# Designing a minibinder against Xenorhabdus budapestensis ElaA

The starting design is a 68-residue minibinder that lays two helices against its target, the ElaA protein of Xenorhabdus budapestensis.

Target sequence: MELTWEYLESKHIDTEKFYKIFSLRNQVFIVEQSCPYQDLDGLDLEKDTLHVVGSKGKKIIAYARILQAYKSSKQIVVGRIIIDPSVRGAKLGHKLMENVISFIERSYPESPIFLSAQAHLQSFYAKHGFQAVSEVYLEDNIPHIGMLRGINSNWS

Starting binder sequence: SLTPEEAYEKQYKLDYNLFYKVAKKRFEKKHPELSEKEIKREARKEARKFAKEYLRGFKKFVEEAANQ

Backbone model:
Amino acid sequence: MELTWEYLESKHIDTEKFYKIFSLRNQVFIVEQSCPYQDLDGLDLEKDTLHVVGSKGKKIIAYARILQAYKSSKQIVVGRIIIDPSVRGAKLGHKLMENVISFIERSYPESPIFLSAQAHLQSFYAKHGFQAVSEVYLEDNIPHIGMLRGINSNWS
Amino acid sequence: SLTPEEAYEKQYKLDYNLFYKVAKKRFEKKHPELSEKEIKREARKEARKFAKEYLRGFKKFVEEAANQ
Repeated sequence: MELTWEYLESKHIDTEKFYKIFSLRNQVFIVEQSCPYQDLDGLDLEKDTLHVVGSKGKKIIAYARILQAYKSSKQIVVGRIIIDPSVRGAKLGHKLMENVISFIERSYPESPIFLSAQAHLQSFYAKHGFQAVSEVYLEDNIPHIGMLRGINSNWS
Repeated sequence: SLTPEEAYEKQYKLDYNLFYKVAKKRFEKKHPELSEKEIKREARKEARKFAKEYLRGFKKFVEEAANQ
């Protein structure tokens, strides 16, 4: 499946595209967490926030959010990582991560990349150079682990 | 294309149905003392509350985005 990839600041996203993004985020994350909650955390309109959108036609298939300078950190934070459940497979997940990493390395070559991974996905992110940097913790009752890319891989 | 009002209606309906399904399962698990009727009533109440709350956030978001 070939996707069209876009790297969008919020000012270039219209209402229909935001509806599609947020509908996809709700459908995936509210189901995964088995609890109603507000997925809109106030970060989607920040000036330096980027929305990575992989589409086929008008349907959004893949999504991730890139936060620059989160809490004055030099780390670039990637979150809201989604493949549409109807077409899920490791190939599209790897393609999403390749696009996100390539963009960040071109745009912020000095910055490491951080993400809070569901613990069962550690090996998936490890194939993209991420390494665990925290203990396992619960986020909305789901085990997570902090993972970092772009630091020396010698962890102990 | 989708107008803001059309997006608001679609978002509320999708979120209500999603929140209802999730709330119903949670009440069934956490409140075995409640009848099915009571569980559905509480799930509908919670679904309306969260769908309205999300919609307020979504409307504010759309308005702020239009001012960028």

Binder helix 1 runs along the target helix carrying Tyr19, Ser23, Asn26 and Ile30, and reaches the loop around target Pro36. Binder helix 2 runs back from that proline, past target Leu40 and Phe22, to target Leu45.

All structures here are computed, and every effect on binding comes from a calculation on the interface rather than an experiment. Each step changes the reference, meaning the best design so far.

## The aromatics of helix 2

Against the target, F50L makes for a much worse predicted binder. In the reference, binder Phe50 rests against target Pro36, whereas the leucine variant cannot be placed on the target with confidence. Aromatic faces stack well on proline rings, so the likely problem is that leucine keeps the hydrophobicity but gives up the flat surface.

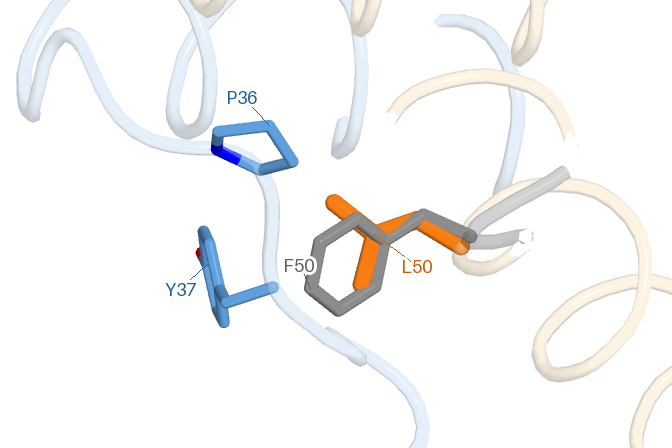
F50L overlaid on the reference pose near target Pro36 and Tyr37, with the old side chain in gray, the new one in orange and target residues in blue. Throughout, dashed lines are the polar contacts of just the one model drawn; only those that persist from model to model count as bonds in the text.

The binder bearing F58A is predicted to engage the target far less tightly than the reference does. Binder Phe58 sits against target Tyr19 and Phe22, forming an aromatic cluster. With alanine there, no reliable binding mode emerges, presumably because a methyl group leaves most of that space empty.

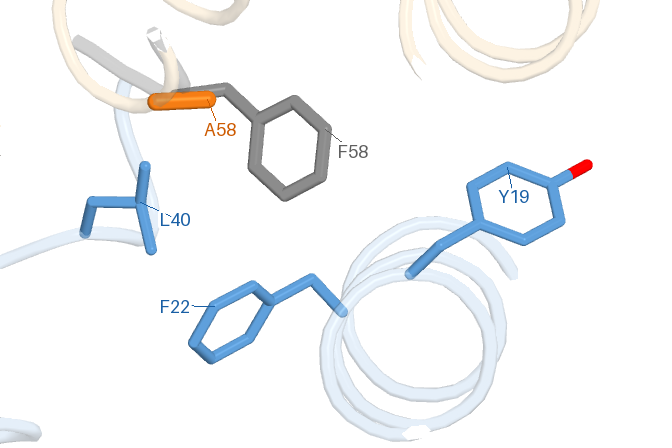
F58A overlaid on the reference pose, with target Tyr19, Phe22 and Leu40.

## Along helix 1

With the reference as the baseline, P4D sharply lowers predicted affinity. Binder Pro4, at the start of helix 1, only grazes target Thr15, yet the aspartate variant has no dependable docked structure. So slight a contact does not explain the loss. Proline's rigidity may matter, or the new negative charge may be unwelcome near target Glu16.

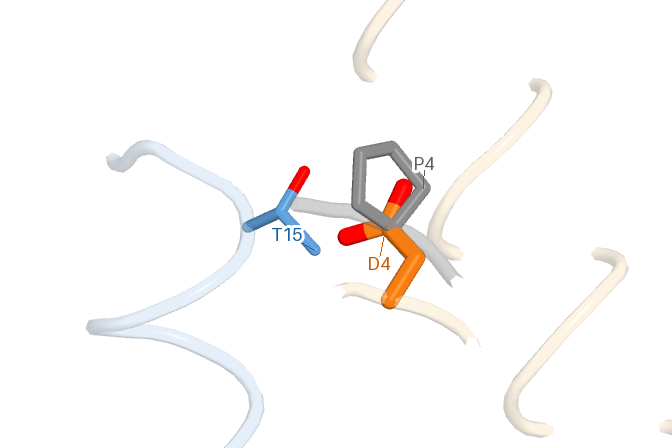
P4D beside target Thr15.

As a variant of the reference, K10L is expected to be a much weaker binder. Binder Lys10 lies against target Tyr19, and with leucine the placement of the binder becomes uncertain. Lysine can lay its long, flexible chain across a ring while its charged tip stays in water, which a shorter, branched leucine may be unable to mimic.

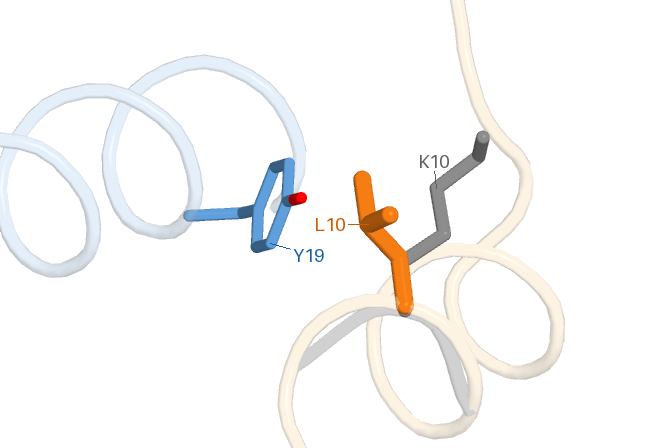
K10L overlaid on the reference pose, next to target Tyr19.

Judged against the reference, the L18N variant's modelled hold on the target is far looser. Binder Leu18 nestles against target Asn26 and Ile30, while the asparagine version yields no trustworthy complex. A polar amide is probably a poor partner for the isoleucine, and asparagine is also a weaker helix former.

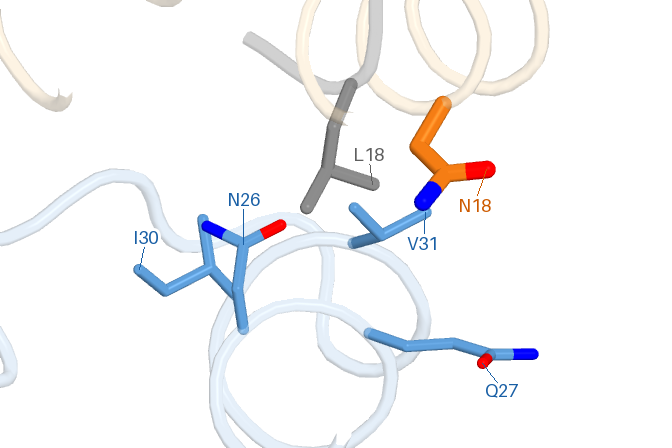
L18N among target Asn26, Gln27, Ile30 and Val31.

## Around target Pro36

F50Y is likely, relative to the reference, to be beneficial for binding. Binder Tyr50 rests on target Pro36 just as the phenylalanine did, which, together with the leucine result, suggests that this spot wants a ring. No new hydrogen bond appears, so the contacts leave the gain unexplained, though a hydroxyl may suit a partly exposed site. F50Y joins the reference.

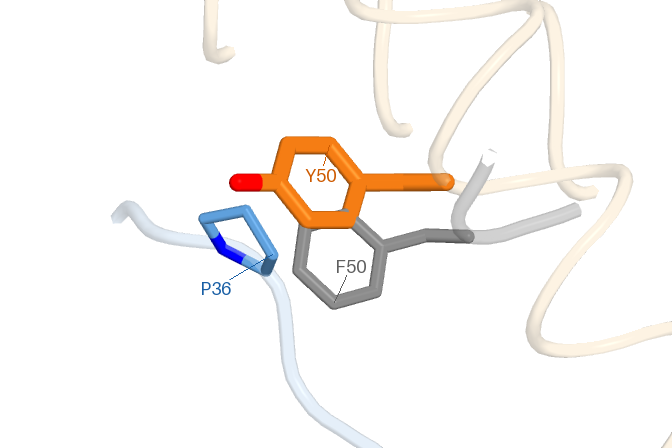
F50Y against target Pro36.

F19Q makes for a worse binder in the prediction. Binder Phe19, on helix 1, touches both target Ile30 and Pro36, but glutamine keeps only the Ile30 contact. A nonpolar side chain seems better able to bridge the target's helix and loop, and phenylalanine stays.

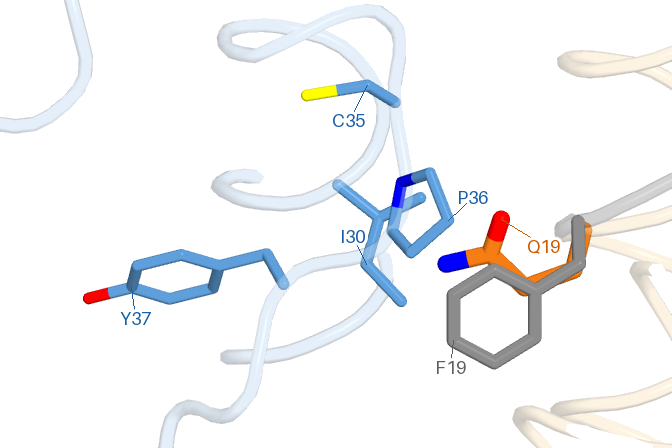
F19Q with target Ile30, Cys35, Pro36 and Tyr37.

## The later turns of helix 2

The binder bearing F61A is modelled as engaging the target much less tightly than the reference. Binder Phe61 fits among target Phe18, Phe22, Asp44 and Leu45, and cutting it back to alanine leaves no convincing bound arrangement. The natural reading is that this mostly hydrophobic patch needs more bulk than a methyl supplies.

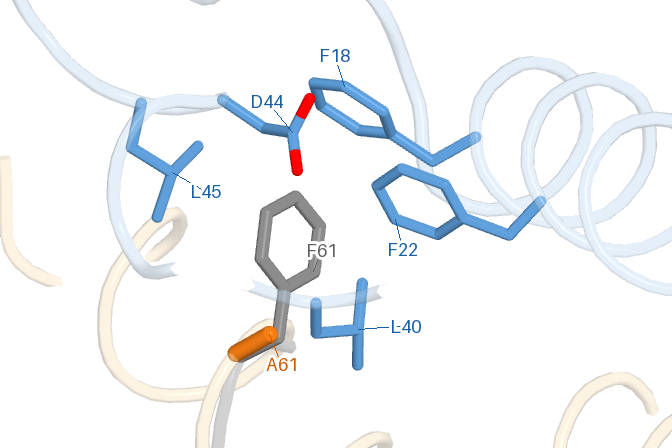
F61A overlaid on the reference pose, with target Phe18, Phe22, Leu40, Asp44 and Leu45.

Compared with the reference, G57A raises predicted affinity. Binder Gly57 only brushes target Gln38 and Leu40, and the same is true of alanine. Since the contacts hardly differ, the benefit may lie within the binder, as alanine favors a helix much more than flexible glycine does. The reference now carries F50Y+G57A.

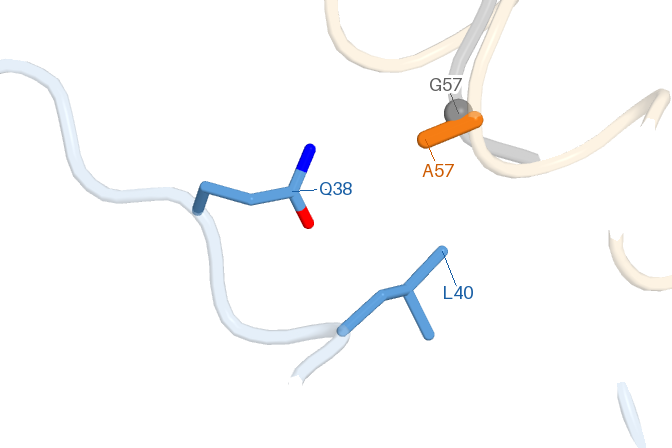
G57A near target Gln38 and Leu40.

A65L is predicted to be a far weaker binder than the reference. Binder Ala65 sits against target Leu45, and with leucine in its place the complex cannot be modelled reliably. Although the chemistry looks compatible, the chains probably approach too closely here for the larger side chain.

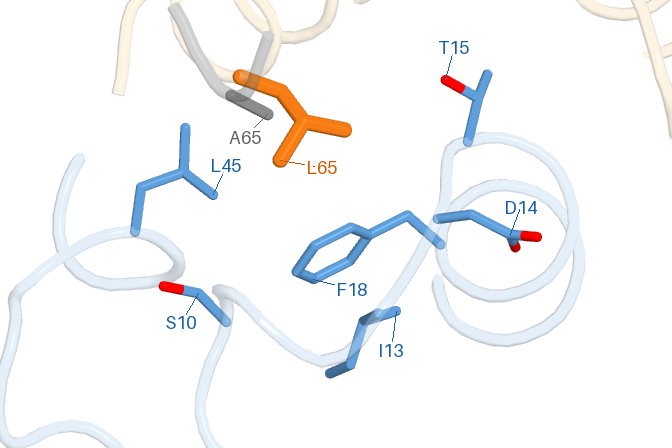
A65L with target Ser10, Ile13, Asp14, Thr15, Phe18 and Leu45.

## Around target Tyr19

Next to the reference, the L2Q variant's computed hold is much looser. Binder Leu2, in the N-terminal loop, leans on target Glu16 and Tyr19 and hydrogen-bonds to Glu16 through its backbone. The glutamine variant finds no well-defined position on the target. Glutamine could make the same backbone bond, so the loss more likely reflects leucine's nonpolar packing, which may pin the loop in place.

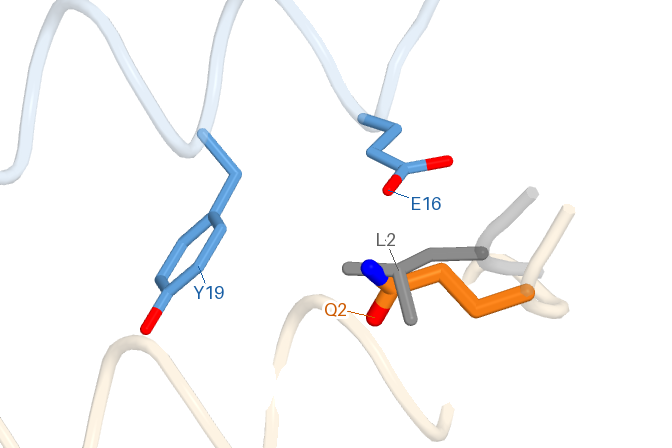
L2Q overlaid on the reference pose, with target Glu16 and Tyr19.

Q11I is likely to benefit binding relative to the reference. Binder Gln11, on helix 1, hydrogen-bonds to target Ser23 in the starting model, but in the current reference it just lies against target Tyr19. Isoleucine keeps that contact, plausibly offering the ring a better nonpolar surface without an amide to shield from water. The reference becomes F50Y+G57A+Q11I.

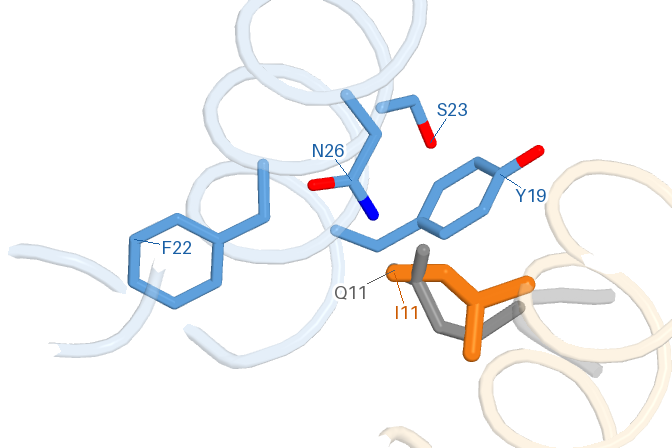
Q11I with target Tyr19, Phe22, Ser23 and Asn26.

## Near target Ile30, Pro36 and Leu45

V22R leaves predicted binding essentially unchanged. Binder Val22, on helix 1, contacts target Ile30, Ser34 and Cys35, whereas arginine hydrogen-bonds to the backbone of target Ile30 and Gln33 and lies against target Val31. Elsewhere, binder Glu53 and Tyr54 gain contact with target Tyr37, while binder Leu14 loses target Gln27 and binder Tyr54 loses target Gln38. The gains and losses appear to cancel, and valine stays.

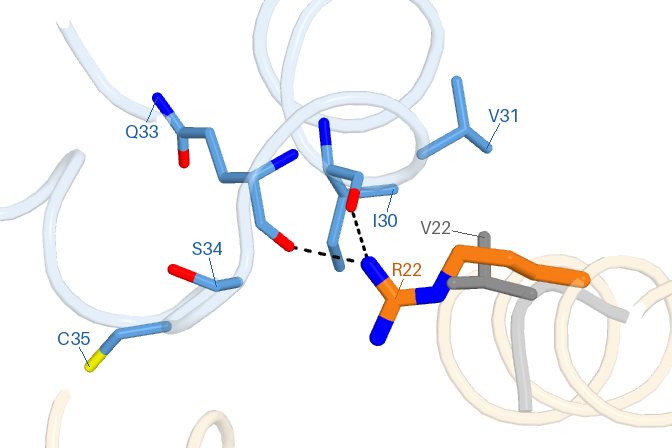
V22R with target Ile30, Val31, Gln33, Ser34 and Cys35.

The binder bearing E64K is expected to engage the target about as tightly as the reference. Binder Glu64, on helix 2, skims target Leu45, and lysine settles against it more fully. Neither the closer contact nor the reversed charge makes a clear difference, suggesting a tolerant edge position. The change is not kept.

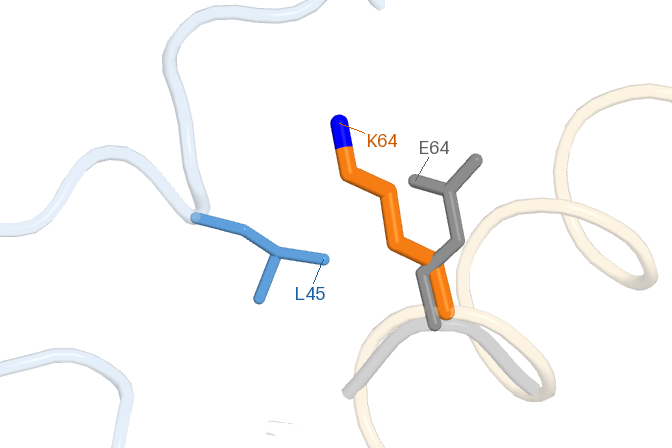
E64K beside target Leu45.

F19L keeps predicted affinity near the reference baseline. Like the phenylalanine, binder Leu19 reaches both target Ile30 and Pro36, and binder Glu46 also gains contact with that proline. Unlike binder position 50, this site apparently needs hydrophobic bulk but no ring. With no clear gain, the reference keeps Phe19.

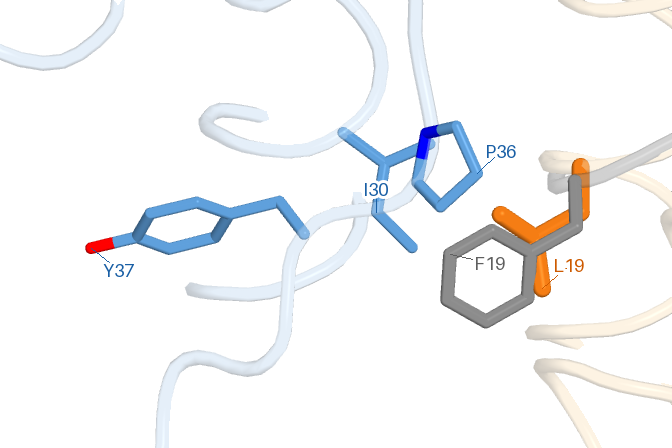
F19L with target Ile30, Pro36 and Tyr37.

Tried again on the current reference, F19Q gives a much weaker predicted binder. This time the glutamine gives up both of phenylalanine's partners, target Ile30 and Pro36, and hydrogen-bonds to the backbone of target Tyr37. Binder Ala57 gains contact with target Leu40, while binder Tyr54 loses target Gln38. The new bond seemingly cannot pay for the lost nonpolar bridge, consistent with leucine being tolerated and glutamine faring poorly in both backgrounds.

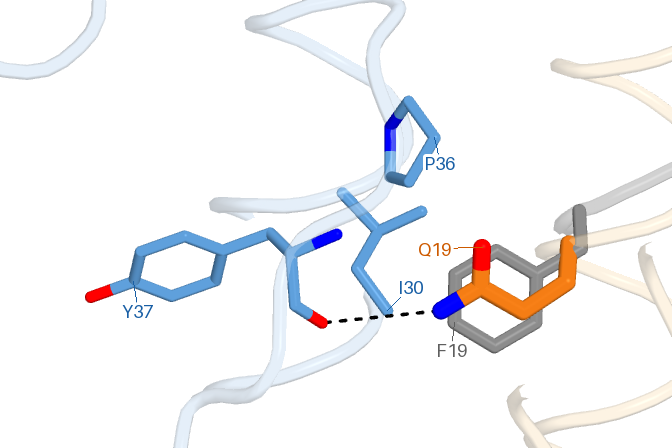
F19Q with target Ile30, Pro36 and Tyr37.

Judged against the reference, the F61L variant's modelled hold is neither firmer nor looser. Binder Leu61 retains phenylalanine's contacts with target Phe18, Phe22 and Leu45, dropping only Asp44. Set beside the alanine result, this suggests that covering the hydrophobic residues matters more than being aromatic. Phe61 is retained.

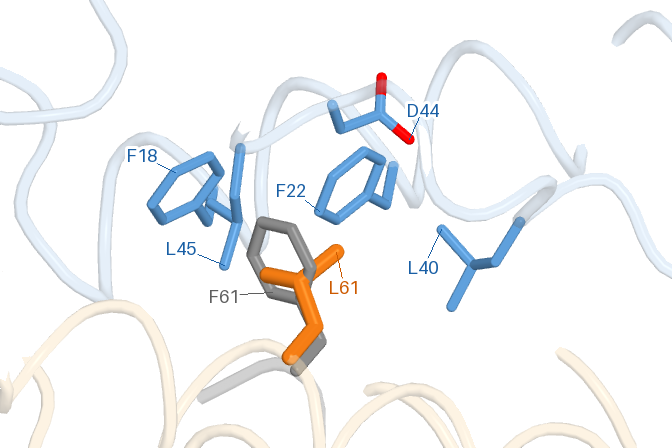
F61L among target Phe18, Phe22, Leu40, Asp44 and Leu45.

R26V is likely to be strongly detrimental to binding relative to the reference. Binder Arg26, on helix 1, has only a glancing contact with target Pro36, and valine makes no consistent contact with the target. That small difference hardly accounts for the drop. Valine's poorer helix propensity may contribute, as may the loss of a positive charge facing a target with acidic residues in this loop.

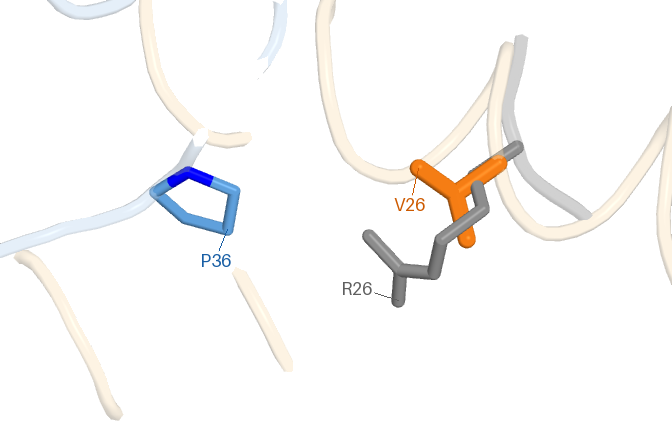
R26V near target Pro36.

## What ElaA wants from a binder

The best design overall is F50Y+G57A+Q11I, which has a confidently modelled interface and is predicted to bind far better than the starting design.

Final binder sequence: SLTPEEAYEKIYKLDYNLFYKVAKKRFEKKHPELSEKEIKREARKEARKYAKEYLRAFKKFVEEAANQ

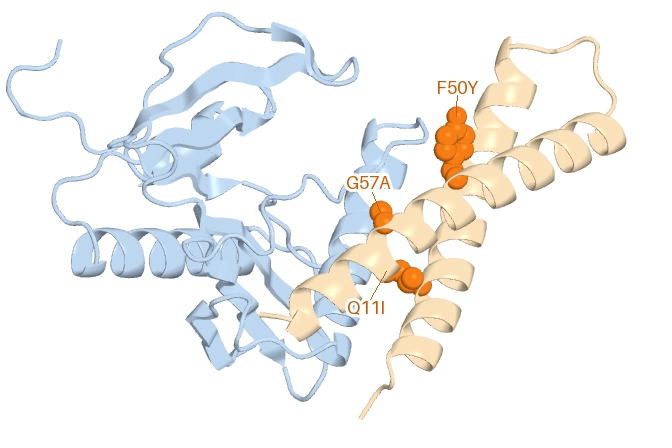
The whole final complex, with the target in pale blue, the binder in pale orange and the side chains that differ from the start as orange spheres.

The predictions favor keeping the target's nonpolar patches covered. Target Tyr19 is best served by binder Leu2, Lys10, Ile11 and Phe58, the last of which also meets target Phe22. The patch formed by target Phe18, Phe22 and Leu45 calls for a large hydrophobe, Phe or Leu, at binder position 61, with a small alanine nearby at 65. Around target Ile30 and Pro36, the models prefer Leu at binder 18, Phe or Leu at 19, and a ring at 50, with Tyr ahead of Phe.

In the final model, binder Asp15 and Tyr54 hydrogen-bond to target Asn26, and binder Gln68 to target Ser10, though none of these was varied. Alanine is favored over glycine at binder 57, while 22 tolerates arginine and 64 tolerates lysine.

The predictions argue against polar amides at binder positions 2, 18 and 19, alanine at 58 or 61, and leucine at 10, 50 or 65. They also favor keeping binder Pro4 and Arg26, whose replacements are costly even though both residues make little contact with the target.